# Reshaping a minibinder against PhnG

The starting design, a 94-residue minibinder, laid its first helix against a largely hydrophobic patch on PhnG, a protein of the bacterial phosphonate C-P lyase system. Its strands and loops ran alongside the target's strands. All structures and changes in binding described here were computed, not measured.

Target sequence: MSEIKIEHLSVLARVPPAEIKAFVEELIPALEPIEVLVNRTGLAMLPMEEQVKGTTFYLGEVLLAEAHVRAAGSEGYAACLGRDLEQALAIALLDAAQRGQVETDAIIDFVHLHAANQQAEDEALLRAVAATRVELETFGTVVRELGDL

Starting binder: MTKLELIVKKARKRLGLDPDDEEEEEIDYEYISASSEVSEEDDDDYRELEIELRLSGWLVVIIIEITPDSIKIYIKVYDKDDDEDSPPIAVFAR

Predicted complex (target, then binder):
Amino acid sequence: MSEIKIEHLSVLARVPPAEIKAFVEELIPALEPIEVLVNRTGLAMLPMEEQVKGTTFYLGEVLLAEAHVRAAGSEGYAACLGRDLEQALAIALLDAAQRGQVETDAIIDFVHLHAANQQAEDEALLRAVAATRVELETFGTVVRELGDL
Amino acid sequence: MTKLELIVKKARKRLGLDPDDEEEEEIDYEYISASSEVSEEDDDDYRELEIELRLSGWLVVIIIEITPDSIKIYIKVYDKDDDEDSPPIAVFAR
């Protein structure tokens, strides 16, 4: 029962952080007691090993926000890009809720609502592209052709 | 103030961190491995980097996809008792 459906993860990854926070905010009473073991930001160095000589070098740094909790009788963890400590905490609590099987129906309903919203948004984008009948120009993002619209 | 905001502030004070300073902390991580590859035969501009780290005991895999038009970074987190064959939690940012 520790399996997380892959479809759920792909939906949740597209949900704006503010909406995840609002959803988890309502779950908090059911997840108590909550113990926060880690909630911090920081830089993770990105080491690489040069293949010819085996020498380590650094490609850069990634800013992360991290949360580790005990909640819902379980544990939860999140690491998020950026410095949003509340986002990291919310996702860690959601992880703990899923593992502890607390508020499962609410989580499923949340995922299904956002899956439907994402599908509607995707369909609306496809209609807007088709209505223009002009080649889309890309600027710093990749718009994949979806075939004939 | 939301409950999430209150929990963050109280937890950070208890942990000895500045509740209002969300930056300038160093994360000490346990390095496991890193790799890179060019996955397109005729496209020198596509590269994928994969970094495996141990953060707070958790296995964290950072994946960086680099194309001429974008850089996409996403993170897969695995349970302390699981491996990469198990479902991860993925956080995707662009």

Binder residues L4, I7 and V8 gathered around the target's L89, while I73 and I75 met its L81. Each candidate was compared with the parent sequence, the best design up to that point.

## E5→K/Y29→E/S36→E

Binder E5 lay near the target's like-charged E86, Y29 rested on target A44 and M45, and S36 had no stable partner. With these swaps, the binder was predicted to bind far less tightly, and they were dropped. No reliable pose emerged, so the cause remained open.

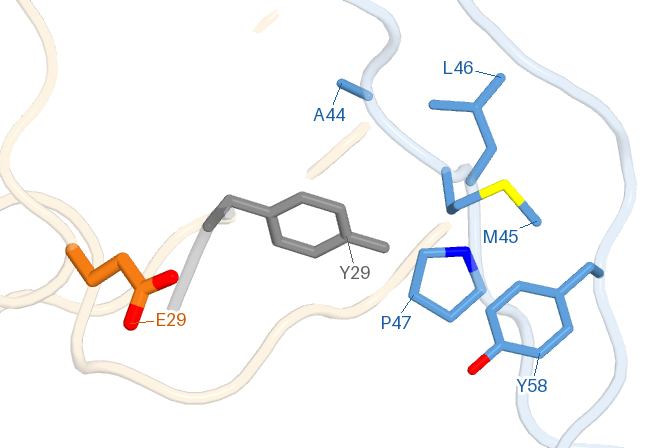
Y29→E is laid onto the parent's pose near target A44, M45, L46 and P47, with the old side chain gray, the new orange and the target blue. Throughout, dashed lines are the polar contacts of just the one model drawn; the text counts only contacts that most of the models share.

## W58→Y

Binder W58 lay against the target's H68 and Y77. The predicted verdict was a gain, and the swap was kept. Tyrosine preserved both contacts and added a hydrogen bond to target E75, suggesting that an aromatic ring with a polar tip suited this site.

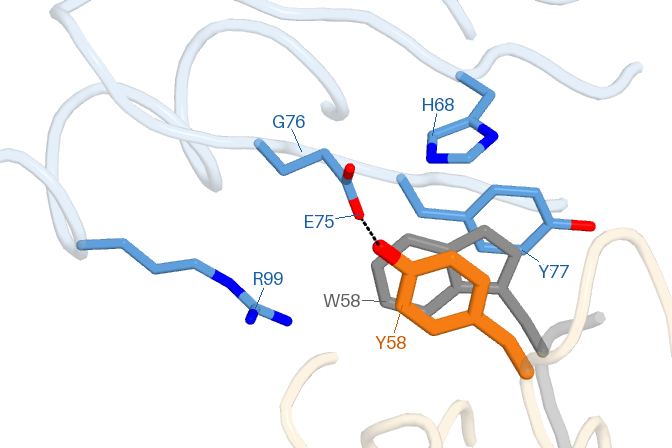
W58→Y is shown with target H68, E75, Y77 and R99.

## E24→D/S35→E/S56→Y

Binder E24 touched target L63 and formed a salt bridge with R83, S35 grazed target M48, and S56 met target E66 and Y77. Modelled binding was worse, so the parent sequence stayed. D24 moved to the target's R40 and T41, Y56 met its V38 and R40, and E35 found no partner. These contacts may not have repaid the lost interactions with R83 and E66.

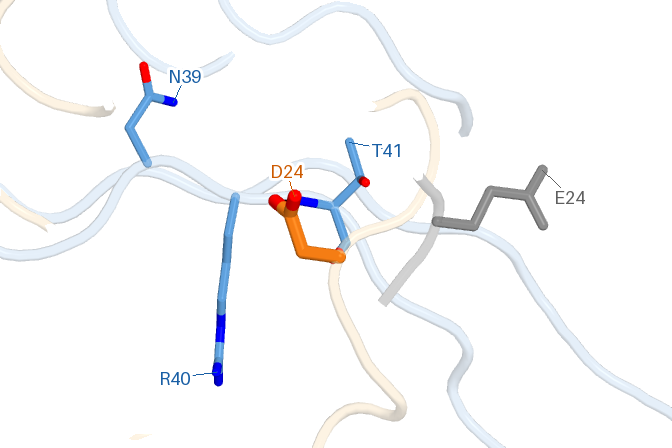
E24→D is shown by target N39, R40 and T41, with the old binder laid onto the new pose.

## L4→W/R14→T/I51→L

Binder L4 nestled among target K21, I28, L89 and A90, R14 hydrogen-bonded to the target's V36 backbone, and I51 touched target L46. Predicted binding was impaired, and the swaps were discarded. W4 and L51 reached more neighbors, but T14 lost the hydrogen bond and binder I7 left target L89. The bulky tryptophan may have disturbed the helix, though its effect was not isolated.

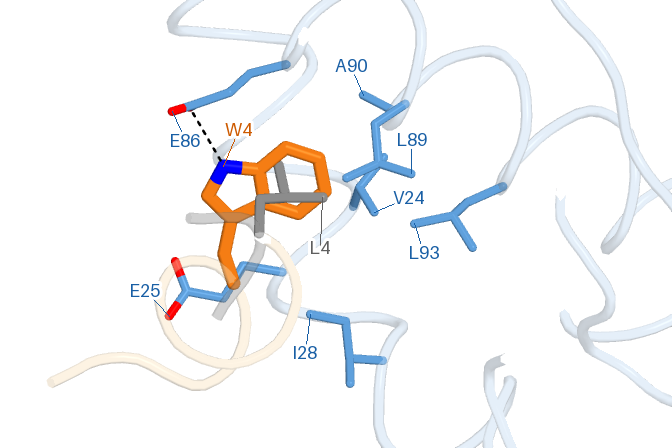
L4→W is shown among target V24, E25, I28, E86, L89 and A90.

## F92→I

Binder F92 covered target A78, A79, C80 and I91. The candidate's computed interaction roughly matched that of the parent sequence, which was retained. Isoleucine only brushed target A13, so the ring's contacts seemed dispensable.

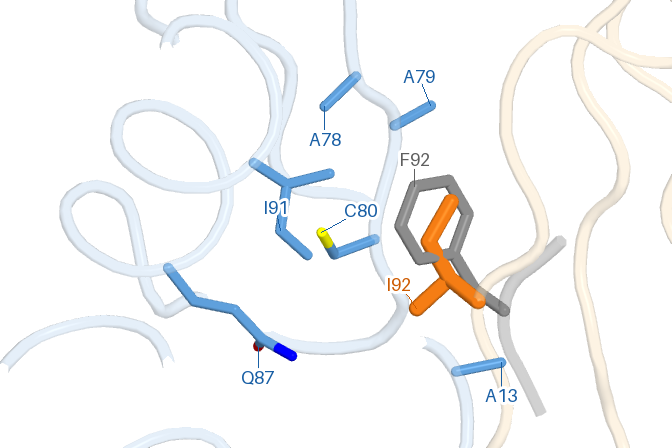
F92→I is shown near target A13, A78, A79, C80 and I91.

## E22→I

Binder E22, in a loop, made only glancing contact with target R83. In the model, the swap left the binder better at binding, and it was carried forward. Isoleucine settled against target L85, probably offering more useful nonpolar surface than a loosely engaged glutamate.

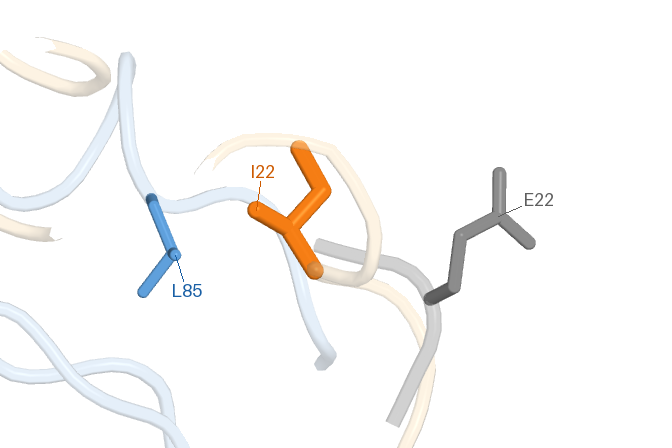
E22→I is shown beside target L85, with the old binder laid onto the new pose.

## S56→L/D85→I/R94→E

Binder S56 now touched target H68 and Y77, D85 had no steady contact, and R94 paired with target E145. With these swaps, the binder was predicted to bind more tightly, and all were kept. The pose shifted: L56 added target V38, I85 lay against target D95, and E94 gave up the salt bridge. Extra packing plausibly outweighed that loss, but no single swap could be credited.

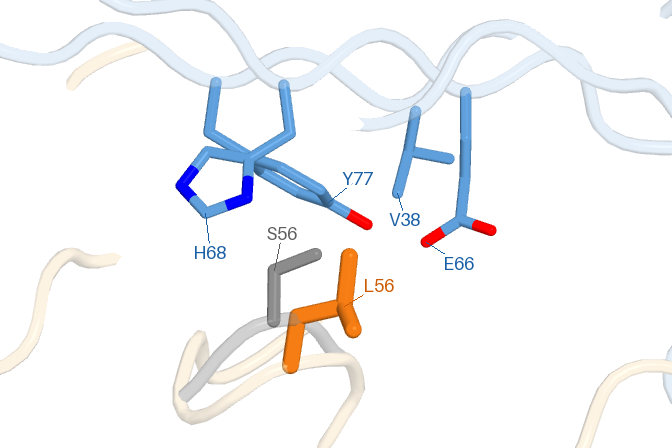
S56→L is shown with target V38, E66, H68 and Y77.

## E84→D

Binder E84 rested on the target's M1 and L9. The predicted verdict was a large loss, and glutamate stayed. Aspartate held neither contact, binder I85 left target D95, and binder P87 left target L9 and L12. With charge unchanged, the shorter reach probably unseated the loop.

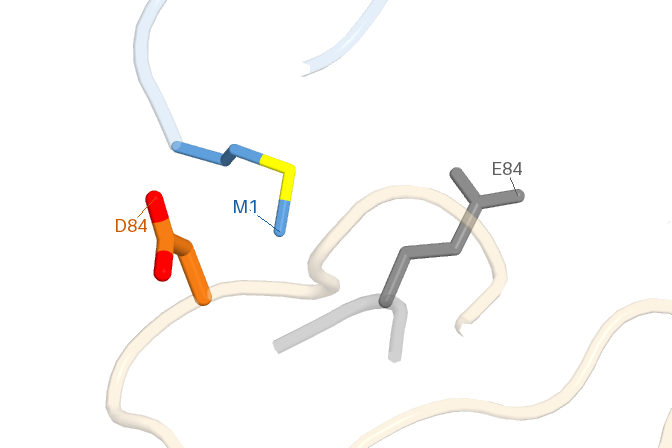
E84→D is shown near target M1, with the old binder laid onto the new pose.

## V60→M/Y74→E

Binder V60 skimmed target Y77 and A79, and Y74 skimmed target L81. Modelled binding was far worse, and neither swap was kept. M60 reached target L64, E74 had no stable partner, and binder E84 and P87 lost contacts with the target's first helix. Changing these strand residues may have distorted the binder, since their own light contacts hardly explained the drop.

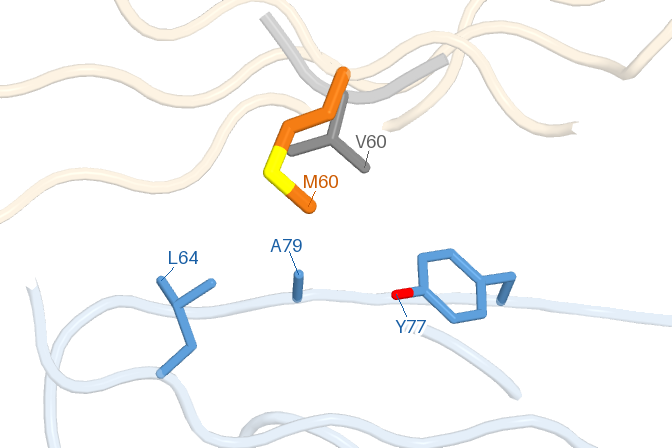
V60→M is shown with target L64, Y77 and A79.

## Y29→R/L56→Y/E84→M

Binder Y29 lay on target A44 and M45, hydrogen-bonding to the latter's backbone. L56 touched target V38, H68 and Y77, and E84 touched target M1 and L9. Predicted binding was impaired, leaving the parent sequence in place. R29 scarcely reached M45, Y56 traded H68 and Y77 for E66, and M84 retained only L9. Any of these losses could have contributed.

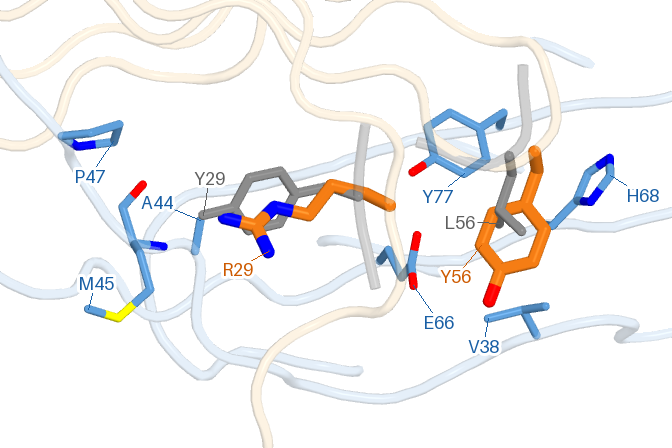
L56→Y and Y29→R are shown with target V38, A44, M45, P47, E66, H68 and Y77.

## I27→L/L56→K

Binder I27 touched target G42, L43 and L64, with a backbone hydrogen bond to L43, while L56 sat against target V38, H68 and Y77. The candidate's computed interaction was stronger, and it became the parent sequence. L27 kept those contacts and added target R40. K56 left H68 and Y77 but stayed on V38 and formed a salt bridge with target E66. Lysine's nonpolar stem and charged tip seemed to suit that mixed surface, although either swap could have supplied the gain.

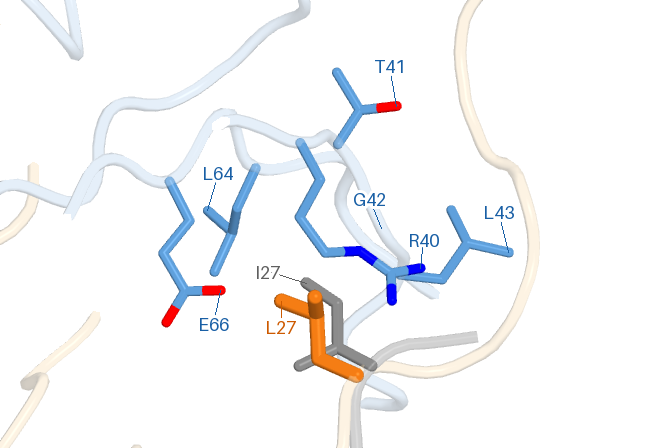
I27→L is shown with target R40, T41, G42, L43, L64 and E66.

## Y58→F

Binder Y58 now touched only the target's Y77. In the model, the swap left the binder worse at binding, so tyrosine stayed. Phenylalanine kept the same contact. The hydroxyl evidently mattered, but the parent sequence no longer showed the bond to target E75, so the contacts did not explain why.

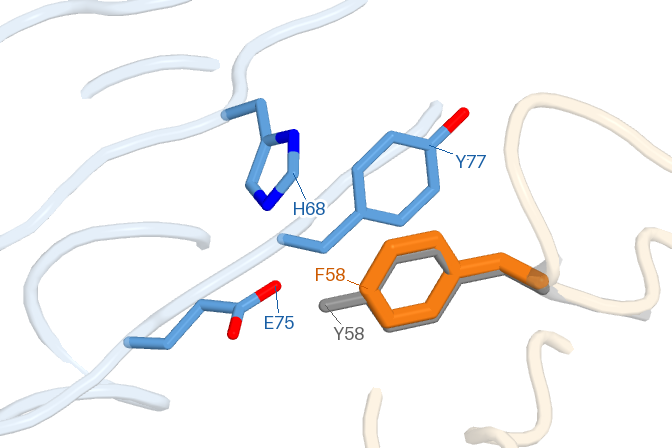
Y58→F is shown with target H68, E75 and Y77.

## E84→G

Binder E84 still leaned on target L9. With glycine, the binder was predicted to bind far less tightly, and the swap was rejected. The contact vanished, and binder I85 and P87 again left target D95 and L12. Together with aspartate, this suggested that the loop needed a long side chain here.

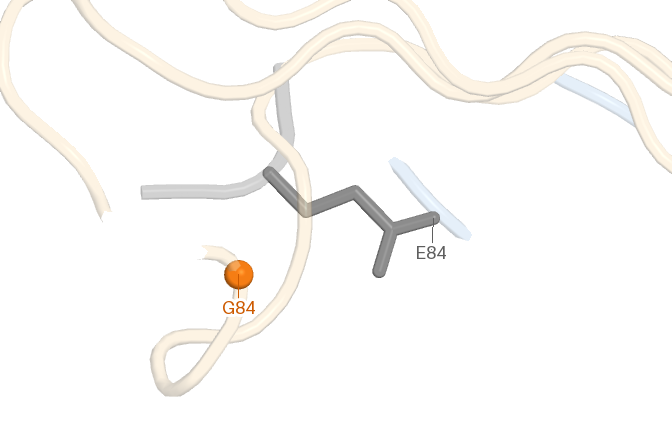
E84→G is shown with the old binder laid onto the new pose and no target residue close enough to draw.

## E23→L/I85→D

Binder E23 touched target R40 and hydrogen-bonded with T41, while I85 rested on target D95. The predicted verdict was a large loss, and both swaps were dropped. The pose shifted, L23 only grazed T41, and D85 had no lasting contact. Lost hydrogen bonds, or repulsion between the two aspartates, may have been responsible.

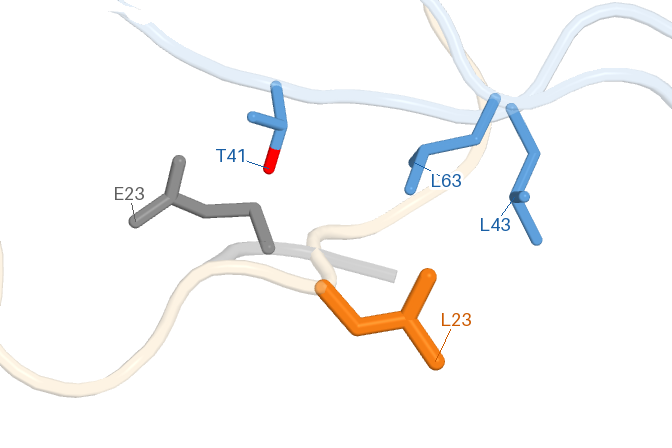
E23→L is shown by target T41, L43 and L63, with the old binder laid onto the new pose.

## I22→E/Y74→W

Binder I22 now lay against target T41 and R83, and Y74 lightly touched target L81. Modelled binding was worse, and the parent sequence stood. E22 formed a salt bridge with R83, W74 stayed peripheral, and binder L15 and K56 left target V38. This fitted the earlier preference for isoleucine at 22, though tryptophan may have shared the blame.

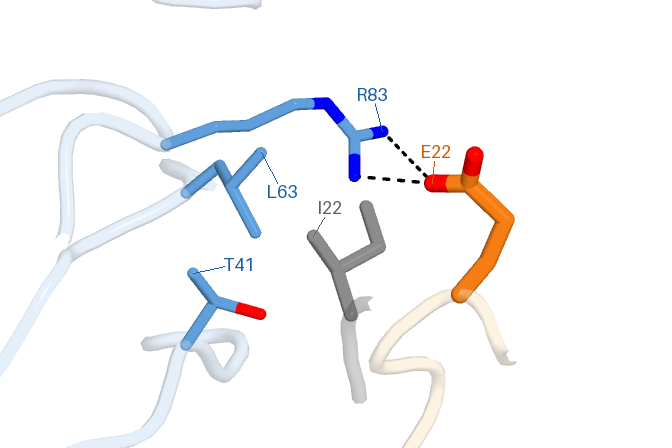
I22→E is shown with target T41, L63 and R83.

## The resulting design

The best design carried E22→I/I27→L/S56→K/W58→Y/D85→I/R94→E. It was predicted to bind far better than the start, with a confidently modelled interface.

Final binder: MTKLELIVKKARKRLGLDPDDIEEEELDYEYISASSEVSEEDDDDYRELEIELRLKGYLVVIIIEITPDSIKIYIKVYDKDDDEISPPIAVFAE

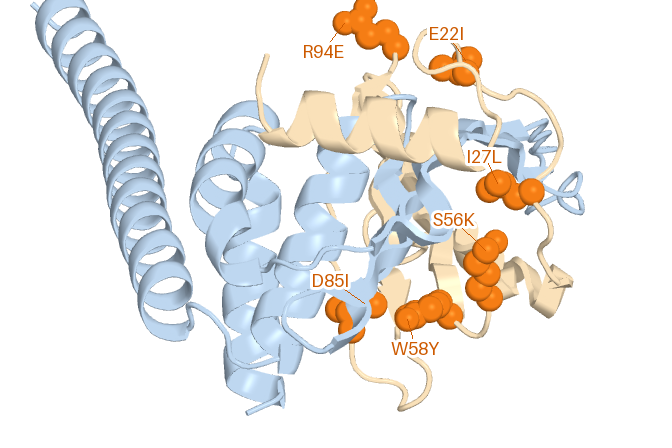
The final complex is shown with the target pale blue, the binder pale orange and side chains differing from the start as orange spheres.

## What the target wants

The predictions favored an interface built on aliphatic binder residues 4, 7 and 8 around target L89, and 73 and 75 on target L81, though most of these were never varied. Along the target's R40–M45 stretch, they favored nonpolar I22 and L27 beside hydrogen-bonding E23 and Y29. Binder position 56 did best with lysine facing target E66, 58 with tyrosine against target Y77, 84 with glutamate reaching target L9, and 85 with isoleucine on target D95.

The clearest changes to avoid were shortening residue 84 and removing the hydroxyl at 58. Combined swaps also cautioned against tryptophan at 4, tyrosine at 56, aspartate at 85, and replacing E23, Y29 or Y74.